# What Makes a Nanobody Better Against a marR-Type Domain?

The target is an HTH marR-type domain-containing protein from Sphingomonadales.

Target sequence: MEKKDDSQVASDQVEILVDLLKVATKIGRPMRDGVADPEDVSVTELRILLALGGEGALAGIDLAELMAMQPMNVSRALNSLEALGLVELTDNENNRRRKPYQLSKAGRTKFKKMNERMSEVATFVFGKLNQSELRQVDKILRKIEGRLNEWESPPELQHVPRA

Starting nanobody, numbered straight along the chain as shown: QVQLQESGGGLVQPGGSLRLSCAASGDDIDLMIMGWYRQAPGHQRELVAVKGLNDVTSYTESVKGRFTISRDNARKMVYLQMNSLKPEDTAVYYCNARRPWFRRGLSGEYEYWGQGTQVTVSS

Backbone model:
């Protein structure tokens, strides 16, 4: 196996990055068609329900950070979910600005059903991978996520326009 | 906050049976993946059985066919039926609860352990 130079390694990394973005985009359709739509929720609402079921009660600002979304979009989705009776504010009278939301009883039922549907989607998406490959994908994704958590927006990078 | 309390351990002869119970208290128990782990002296804690949402179960190979995990969400109980016990099953058994989509991020404490119950299999 020949050793690649730094320029070729960087080119390979860009190709893999693009492929990762493409895969993430393509997974959206099975998640919408197989999970969100059958449960009559939007994709944003689905993500909030998953976060509350998986993390427990969270304030809207914490949800926005977890999901890397604008607070206004999260607030709008929380209002919709509350109107549907799927989420509710916790009884924390001492912190009005940061009251956590939790799943209501109906929301918990919906979360369990969504988890069942997600298992079906995951079986399809990963169905051609063997157990060793699944473990490697998990390991690689954990490494990438860990590196992404170290991202800081230095001033020079904040000025790089998207072409 | 989740608390777990195991019971049902004891001394049993090879070939015997025991049923372990785990009483859970706290929020969102019905949304958790529940499991049993064990740790023998000088060994790392290892998975024995896990019961997820929607009837998903998994067992370590050495206990398949002998152990059965079950849960009762209404009573917040998790059980491990252990049959055909062998001396190598001797260990402290721990109940475990964790949230699905367990993250190293915002939630902080999202995995919980009981104090353990001793199971000893000896002739």
């Amino acid at each position: 196996m020949e050793k690649k130079d730094d320029s070729q390694v960087a080119s390979d990394q860009v190709e893999i990055l693009v492929d990762l973005l493409k895969v993430a985009t393509k997974i959206g359709r099975p998640m919408r068609d197989g999970v969100a739509d059958p449960e009559d929720v939007s994709v944003t609402e689905l993500r909030i329900l998953l976060a509350l079921g998986g993390e427990g009660a969270l304030a809207g600002i914490d949800l926005a950070e977890l999901m890397a979304m604008q607070p206004m979009n999260v607030s709008r989705a929380l209002n919709s979910l509350e109107a549907l009776g799927l989420v509710e504010l916790t009884d924390n009278e001492n912190n009005r600005r940061r009251k956590p939301y939790q799943l209501s009883k109906a929301g918990r039922t919906k979360f369990k059903k969504m988890n069942e549907r997600m298992s079906e989607v995951a079986t399809f998406v990963f169905g051609k991978l063997n157990q060793s490959e699944l473990r490697q994908v998990d390991k690689i994704l954990r490494k990438i996520e860990g590196r992404l958590n170290e991202w800081e927006s230095p001033p020079e990078l904040q000025h790089v326009p998207r072409a | 906050q989740v608390q777990l309390q195991e019971s049902g351990g004891g001394l049993v002869q090879p070939g015997g049976s025991l049923r372990l119970s785990c009483a859970a208290s706290g929020d969102d128990i019905d949304l958790m993946i529940m499991g049993w782990y064990r740790q023998a002296p000088g060994h790392q804690r290892e998975l024995v059985a896990v019961k997820g949402l929607n009837d998903v179960t998994s067992y370590t190979e050495s206990v398949k066919g002998r152990f059965t995990i079950s849960r009762d969400n209404a009573r917040k109980m998790v059980y491990l039926q252990m049959n055909s016990l062998k001396p190598e099953d001797t260990a402290v058994y721990y109940c475990n609860a964790r949230r699905p989509w367990f993250r190293r991020g915002l939630s902080g404490e999202y995995e919980y352990w009981g104090q353990g119950t001793q199971v000893t299999v000896s002739s």

Every structure and every binding effect described here is a model's prediction; none of it has been measured at the bench.

## 1. W101Y

What happens when one aromatic side chain replaces another? The starting design is the incumbent, and its W101, in the CDR3 loop, packs against F111 and M118 of the target. The swap is W101Y, a smaller ring that carries a hydroxyl.

The result is a predicted gain, and the mutant becomes the incumbent. Y101 still packs on F111 and M118, adds L50, and forms a hydrogen bond with N115. Nearby, the binder's N54 also bonds to N115, and P100 now packs on G54. Tyrosine probably suits this spot because it offers both an aromatic face and a polar group, and the target presents both kinds of partner.

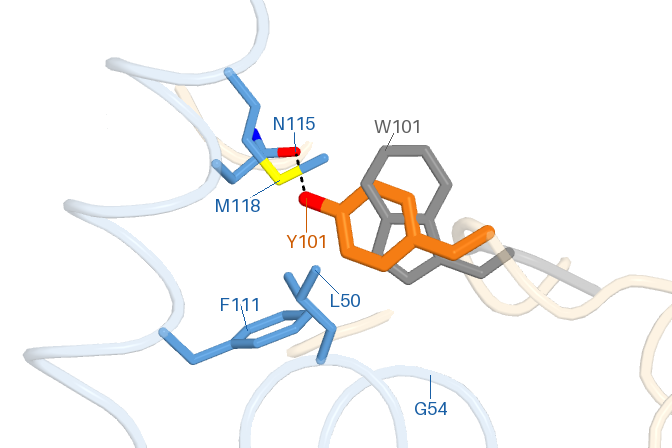
W101Y in close-up, with the old side chain in gray, the new one in orange and target residues L50, G54, F111, N115 and M118 in blue. These views use one predicted model apiece and draw its polar contacts as dashes; a bond that most other predictions lack is treated as absent in the text.

## 2. S107T

Does one extra methyl group matter near the target's E55? In the incumbent, S107 of CDR3 sits close to E55 but makes only marginal contact. The swap is S107T, which keeps the hydroxyl and adds a little bulk.

Computed binding stays level, so the incumbent keeps its place. T107 has no lasting contact with the target. Since the serine has little contact to lose at this stage, a flat result is perhaps unsurprising.

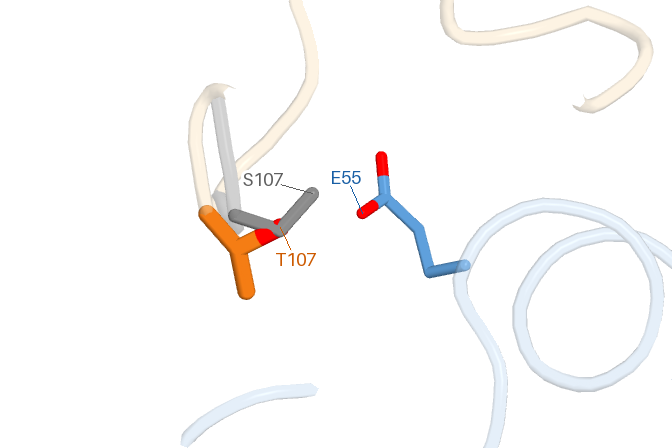
S107T in close-up, with target residue E55.

## 3. L53N

Can a polar side chain do the work of a greasy one in CDR2? L53 packs against the target's N115, itself a polar residue. The swap is L53N, which could in principle pair with it.

Computed binding goes down, and the incumbent stays. N53 does form a hydrogen bond with N115, but the neighboring N54 loses its own bond to that same residue. The likely lesson is that one polar contact has replaced another while leucine's nonpolar packing is given up.

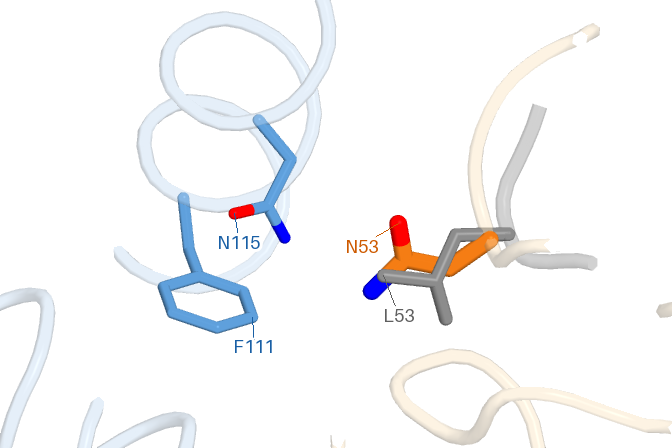
L53N in close-up, with target residues F111 and N115.

## 4. F102W

If a phenylalanine fits, would a larger aromatic fit as well? F102, in CDR3, packs on A51, E55 and L66 of the target. The swap is F102W.

No real change is predicted, and the incumbent is retained. W102 keeps its packing on E55 but loses A51 and L66, while the binder's L53 picks up packing on F111. These shifts may roughly cancel, though the contacts alone can't prove it.

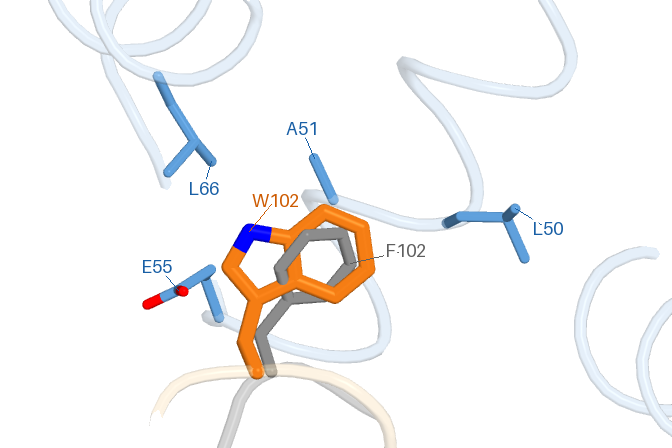
F102W in close-up, with target residues L50, A51, E55 and L66.

## 5. F102Y + R104E + L106P + E109R

What do four simultaneous swaps along CDR3 do? F102 packs on A51, E55 and L66, and L106 packs on D62 and E65. R104 and E109 have no steady contact with the target. The mutant carries F102Y, R104E, L106P and E109R.

This one is expected to be a stronger binder, and it takes over as the incumbent. Y102 keeps all of the phenylalanine's packing and adds G54. E104 forms a hydrogen bond with N149, P106 now packs on L58, and L53 gains packing on F111. R109 still touches nothing. The new contacts fit the gain, but with four swaps made together, none can be given the credit.

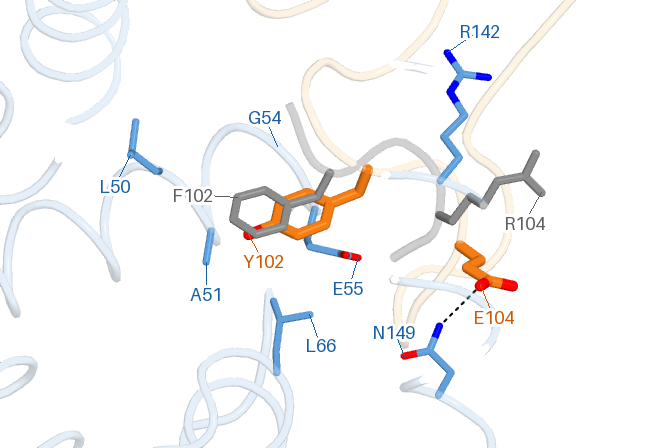
F102Y and R104E in close-up, with target residues L50, A51, G54, E55, L66, R142 and N149.

## 6. Y101D + Y102M + S107N + Y110P

How much does this CDR3 surface depend on its tyrosines? Y101 packs on L50, F111 and M118 and bonds to N115, while Y102 packs on A51, G54, E55 and L66. S107 now makes hydrogen bonds to E55 through both its backbone and its side chain, and Y110 bonds to and packs on E55. The mutant combines Y101D, Y102M, S107N and Y110P.

The predicted loss is large, and the incumbent stands. The model finds no placement it trusts, so there are no new contacts to read. Removing three aromatic rings, with a negative charge put in place of one, plausibly weakens a largely nonpolar patch, but the four swaps can't be separated.

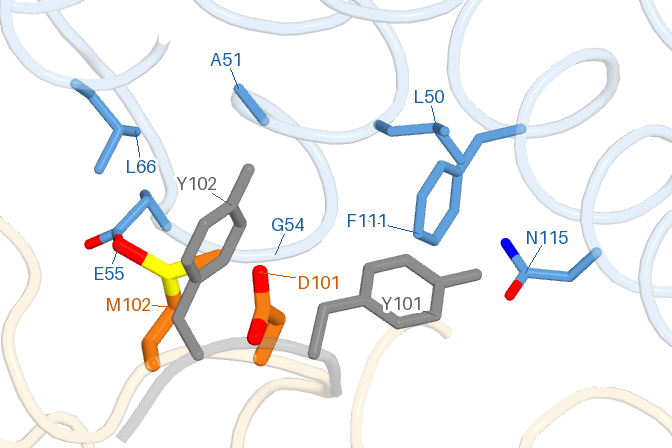
Y102M and Y101D in close-up, with target residues L50, A51, G54, E55, L66, F111 and N115.

## 7. V56G

Can a residue that touches nothing still matter? V56 lies in CDR2 and makes no steady contact with the target. The swap, V56G, strips the side chain away altogether.

The answer is a predicted gain, and the mutant is the new incumbent. G56 makes no steady contact either, so the contacts don't explain the improvement. Glycine makes a backbone more flexible, which might help the loop, but that is only a guess.

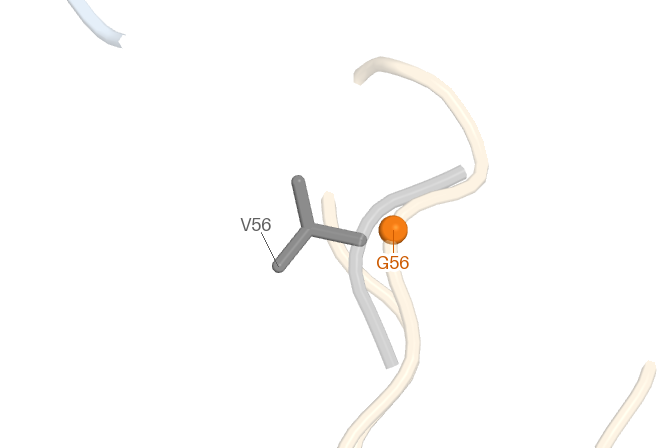
V56G in close-up, with no target residue near enough to be drawn.

## 8. D30N + L53T + R99S + S107D

What if all three binding loops change at once? In CDR1, D30 forms salt bridges with R108 and K112. L53, in CDR2, packs on F111 and N115. In CDR3, R99 packs on G54 and E55, and S107 bonds to and packs on E55. The mutant carries D30N, L53T, R99S and S107D.

Computed binding drops far below the incumbent, which remains in place. Again there is no reliable pose, and so no new contacts to compare. D30N removes a charge that faces two positive residues, while S107D puts a negative one beside E55. Either could hurt, yet the group doesn't say which swap does.

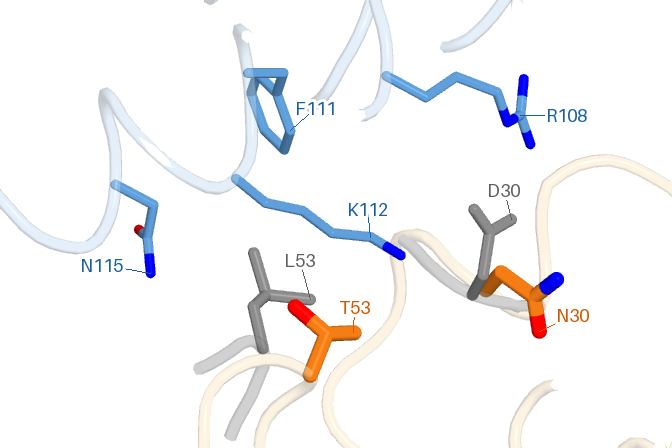
D30N and L53T in close-up, laid onto the earlier design's pose, with target residues R108, F111, K112 and N115.

## 9. N54L + E104D + G105E + Y110F

Is a greasy side chain welcome where an asparagine sits? N54, in CDR2, makes hydrogen bonds to the backbone of K112 and E116 and to N115, and packs on E116. In CDR3, E104 bonds to N149, G105 only grazes E55, and Y110 bonds to and packs on E55. The swaps are N54L, E104D, G105E and Y110F.

The mutant is expected to be a weaker binder, so the incumbent holds. L54 packs on K112, K113 and E116, but the asparagine's hydrogen bonds are gone. D104 comes no nearer than a glancing touch of E55, and neither E105 nor F110 has a steady contact. R99 gains bonds to the backbone of G53 and G54, and L53 adds packing on K112, while P100 and P106 lose packing. The lost polar contacts are a fair suspect, shared among several swaps.

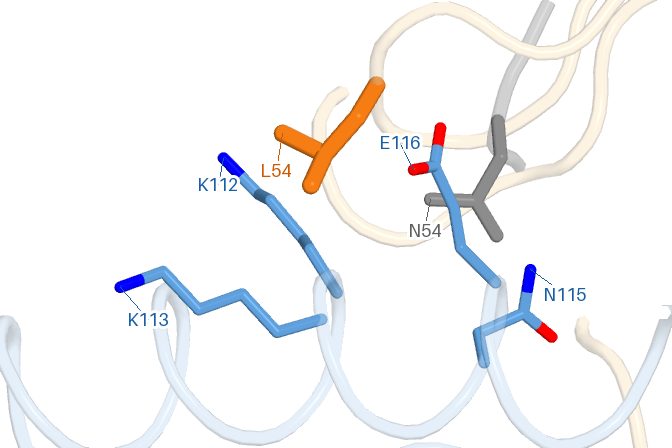
N54L in close-up, with target residues K112, K113, N115 and E116.

## 10. D30W

Could a large aromatic ring stand in for a negative charge? D30 bridges to R108 and K112, both positively charged. The swap is D30W, on its own.

There is a large predicted loss, and the incumbent is unmoved. The model offers no trustworthy pose, so W30's contacts can't be read. The simplest inference is that tryptophan has no charge with which to answer the two basic residues.

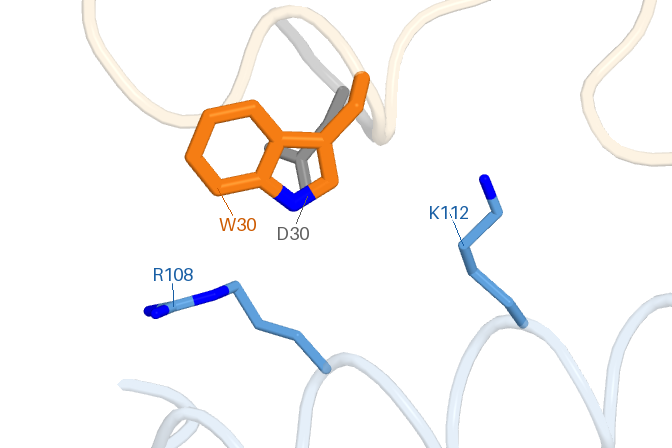
D30W in close-up, with target residues R108 and K112.

## 11. D30E

If charge is what counts at this position, should glutamate do just as well? It is as negative as aspartate, only one carbon longer. The incumbent's D30 holds its salt bridges to R108 and K112, and the swap is D30E.

Computed binding goes down sharply, and the incumbent remains. E30 makes only fleeting contact with R108 and K112, with no salt bridge to either, and S107 loses its packing on E55. It seems that a negative charge isn't enough by itself, and that side-chain length matters too.

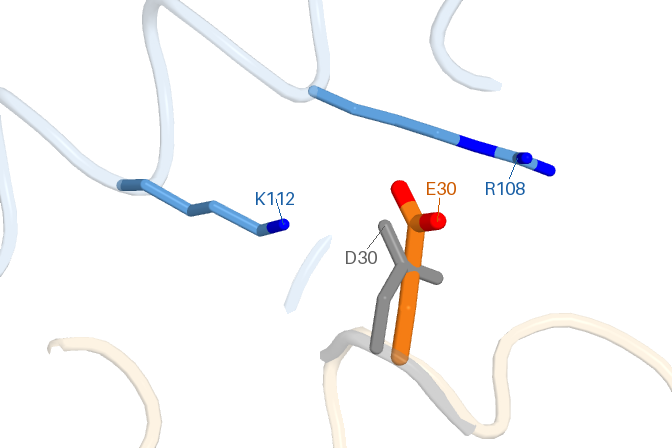
D30E in close-up, with target residues R108 and K112.

## 12. N54R

Would a positive charge at position 54 find a partner? E116 is within reach, but so is K112. N54 bonds to the backbone of both and to N115, and also packs on E116. The swap is N54R.

The mutant is expected to be a far weaker binder, and the incumbent stays. R54 does form a salt bridge with E116, and it packs on E116 and K112. But the asparagine's hydrogen bonds disappear, the whole pose shifts, and P106 and S107 lose packing on E55. One new salt bridge apparently doesn't repay those losses.

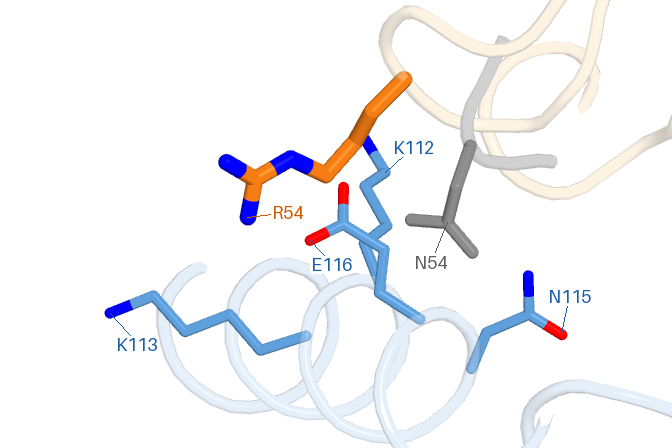
N54R in close-up, with target residues K112, K113, N115 and E116.

## 13. D30H

What about a side chain that is polar but not negative? D30 still faces R108 and K112 through its salt bridges. The swap is D30H.

A large loss is predicted, and the incumbent carries on. No dependable pose emerges, so there are no contacts to interpret. Histidine can't supply a negative charge, and that is the likeliest trouble beside two basic residues.

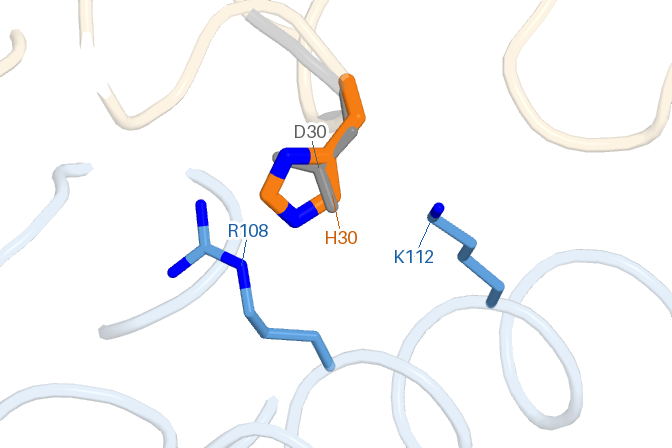
D30H in close-up, laid onto the earlier design's pose, with target residues R108 and K112.

## 14. N54Y

Tyrosine can both pack and hydrogen-bond, so can it replace N54? The asparagine bonds to the backbone of K112 and E116 and to N115, with packing on E116. The swap is N54Y.

Computed binding falls a long way, leaving the incumbent where it was. Y54 keeps only the packing on E116. R99 gains a bond to the backbone of G53, but E104 loses its bond to N149, and S107 loses both its bond to the backbone of E55 and its packing there. The bulkier side chain probably can't reproduce the small asparagine's set of polar contacts.

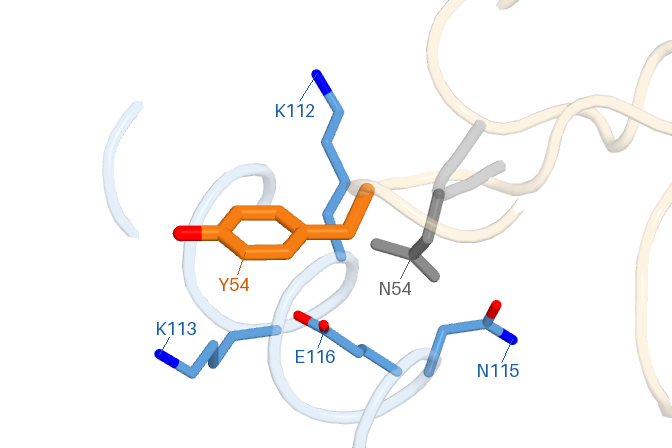
N54Y in close-up, with target residues K112, K113, N115 and E116.

## 15. Y101W + Y102F + P106L + R109E

What if four CDR3 positions return to the residues they had at the start? Y101 packs on L50, F111 and M118 and bonds to N115. Y102 packs on A51, G54, E55 and L66, P106 packs on E55 and L58, and R109 touches nothing steadily. The swaps are Y101W, Y102F, P106L and R109E.

The predicted loss is large, and the incumbent keeps its position. W101 retains the bond to N115 but no longer packs on F111, and F102 loses G54. L106 packs on L58 and D62, and E109 is still without contact. Elsewhere, N54 loses its bond to N115, E104 its bond to N149, and S107 the bond from its backbone to E55. The damage is spread widely, so no single swap can be blamed.

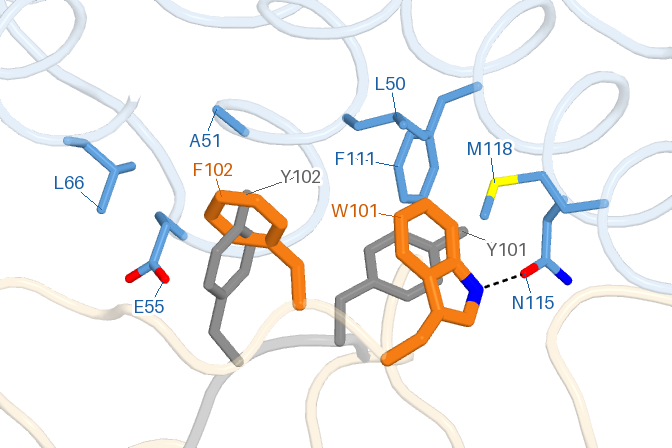
Y102F and Y101W in close-up, with target residues L50, A51, E55, L66, F111, N115 and M118.

## 16. R99H

Does the long arginine at the start of CDR3 need its length? R99 packs on G54 and E55. The swap is R99H, shorter and less reliably charged.

Computed binding declines steeply, and the incumbent is kept. H99 packs on G54 and gains a hydrogen bond to its backbone, but contact with E55 is lost. P100 also loses G54, E104 loses N149, and P106 loses L58. A shorter, weaker base is probably a poorer match for the acidic E55.

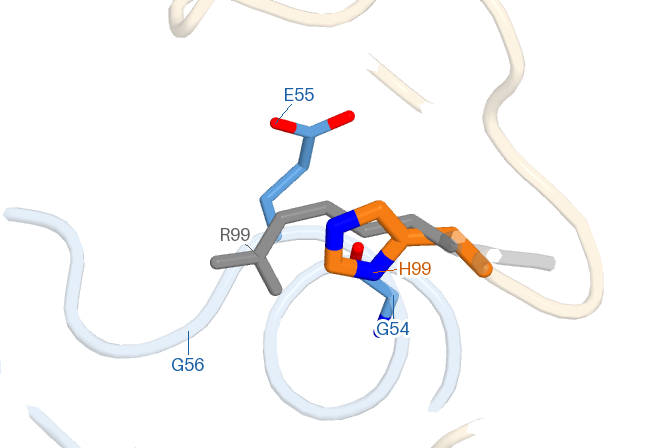
R99H in close-up, with target residues G54, E55 and G56.

## 17. R103S

R103 has a friend and a rival on the target, so which matters more? This CDR3 arginine forms a salt bridge with D138, yet it also packs on R142, where two positive charges sit close together. The swap, R103S, removes both the attraction and the repulsion.

The mutant comes out as a predicted loss, and the incumbent stays. S103 barely reaches R142 and has no contact with D138. By inference, the salt bridge and packing are worth more than relief from the like charge.

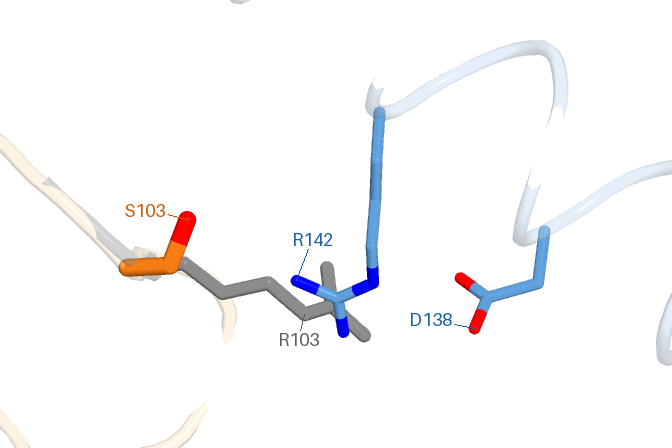
R103S in close-up, with target residues D138 and R142.

## 18. D30W + L31T + Y101S + S107H

Can the binder find another way to sit if several anchors change together? D30 bridges to R108 and K112, L31 packs on R108, F111 and K112, Y101 packs on L50, F111 and M118 and bonds to N115, and S107 bonds to and packs on E55. The mutant combines D30W, L31T, Y101S and S107H.

It is expected to be a much weaker binder, and the incumbent is not replaced. The modelled pose is a different one: W30 packs on G146, T31 on E145, and S101 on G54 with a backbone hydrogen bond to E55. H107 has no steady contact. The new arrangement gives up the acidic and aromatic anchors, though their separate shares can't be told.

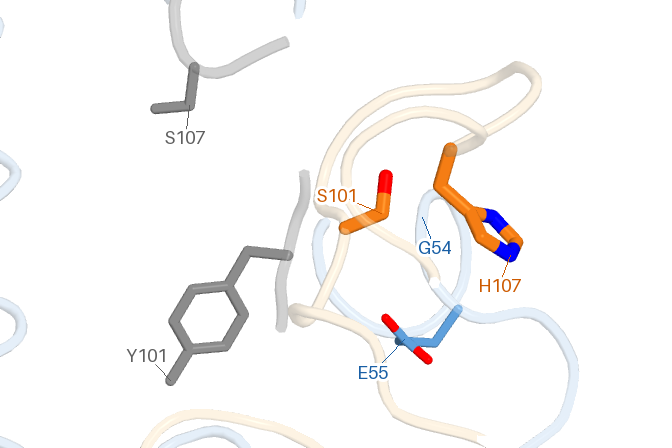
Y101S and S107H in close-up, with the old binder laid onto the new pose and target residues G54 and E55.

## What this target wants from a binder

The best design overall is the V56G mutant, which carries W101Y, F102Y, R104E, L106P, E109R and V56G. Its computed gain over the start is large, though the model is only moderately confident in its interface.

Final design: QVQLQESGGGLVQPGGSLRLSCAASGDDIDLMIMGWYRQAPGHQRELVAVKGLNDGTSYTESVKGRFTISRDNARKMVYLQMNSLKPEDTAVYYCNARRPYYREGPSGRYEYWGQGTQVTVSS

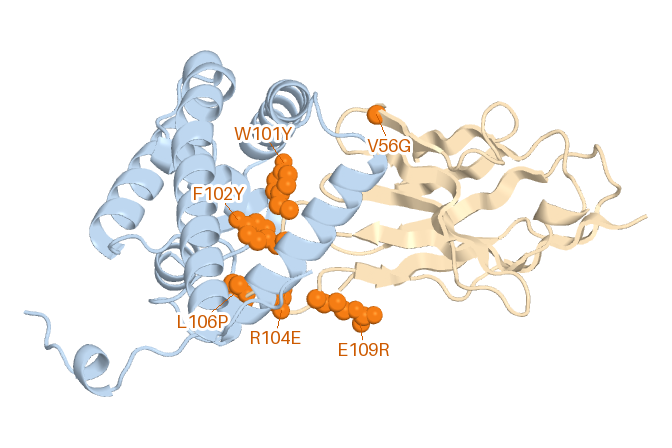
The whole final complex, with the target in pale blue, the binder in pale orange and the side chains that differ from the start as orange spheres.

The predictions favor aspartate at position 30, facing the target's R108 and K112. Glutamate, histidine and tryptophan each bring a large predicted loss there on their own, so both charge and size appear to matter. At position 54 they favor asparagine, small and polar, with hydrogen bonds around K112, N115 and E116. Arginine and tyrosine fare far worse alone, and leucine fares worse in company. Next door, leucine at 53 is preferred to asparagine.

In CDR3, tyrosine at 101 beats tryptophan in the one direct test, meeting L50, F111, M118 and N115. An aromatic residue at 102 looks suitable over A51 and L66, but tyrosine's advantage there is never isolated. Arginine is favored at 99, near G54 and E55, and at 103, where it pairs with D138. Serine at 107 and tyrosine at 110 both bond to E55 in the final model. Threonine at 107 made no difference in an earlier design, and the other swaps at these two positions came only in groups. The same caution covers E104, P106 and R109, which arrived together.

What should a designer avoid? The predictions speak against losing the negative charge at 30, putting bulk at 54, or trading away the arginines at 99 and 103. They also suggest looking beyond direct contacts, since glycine at 56 helps without touching the target at all.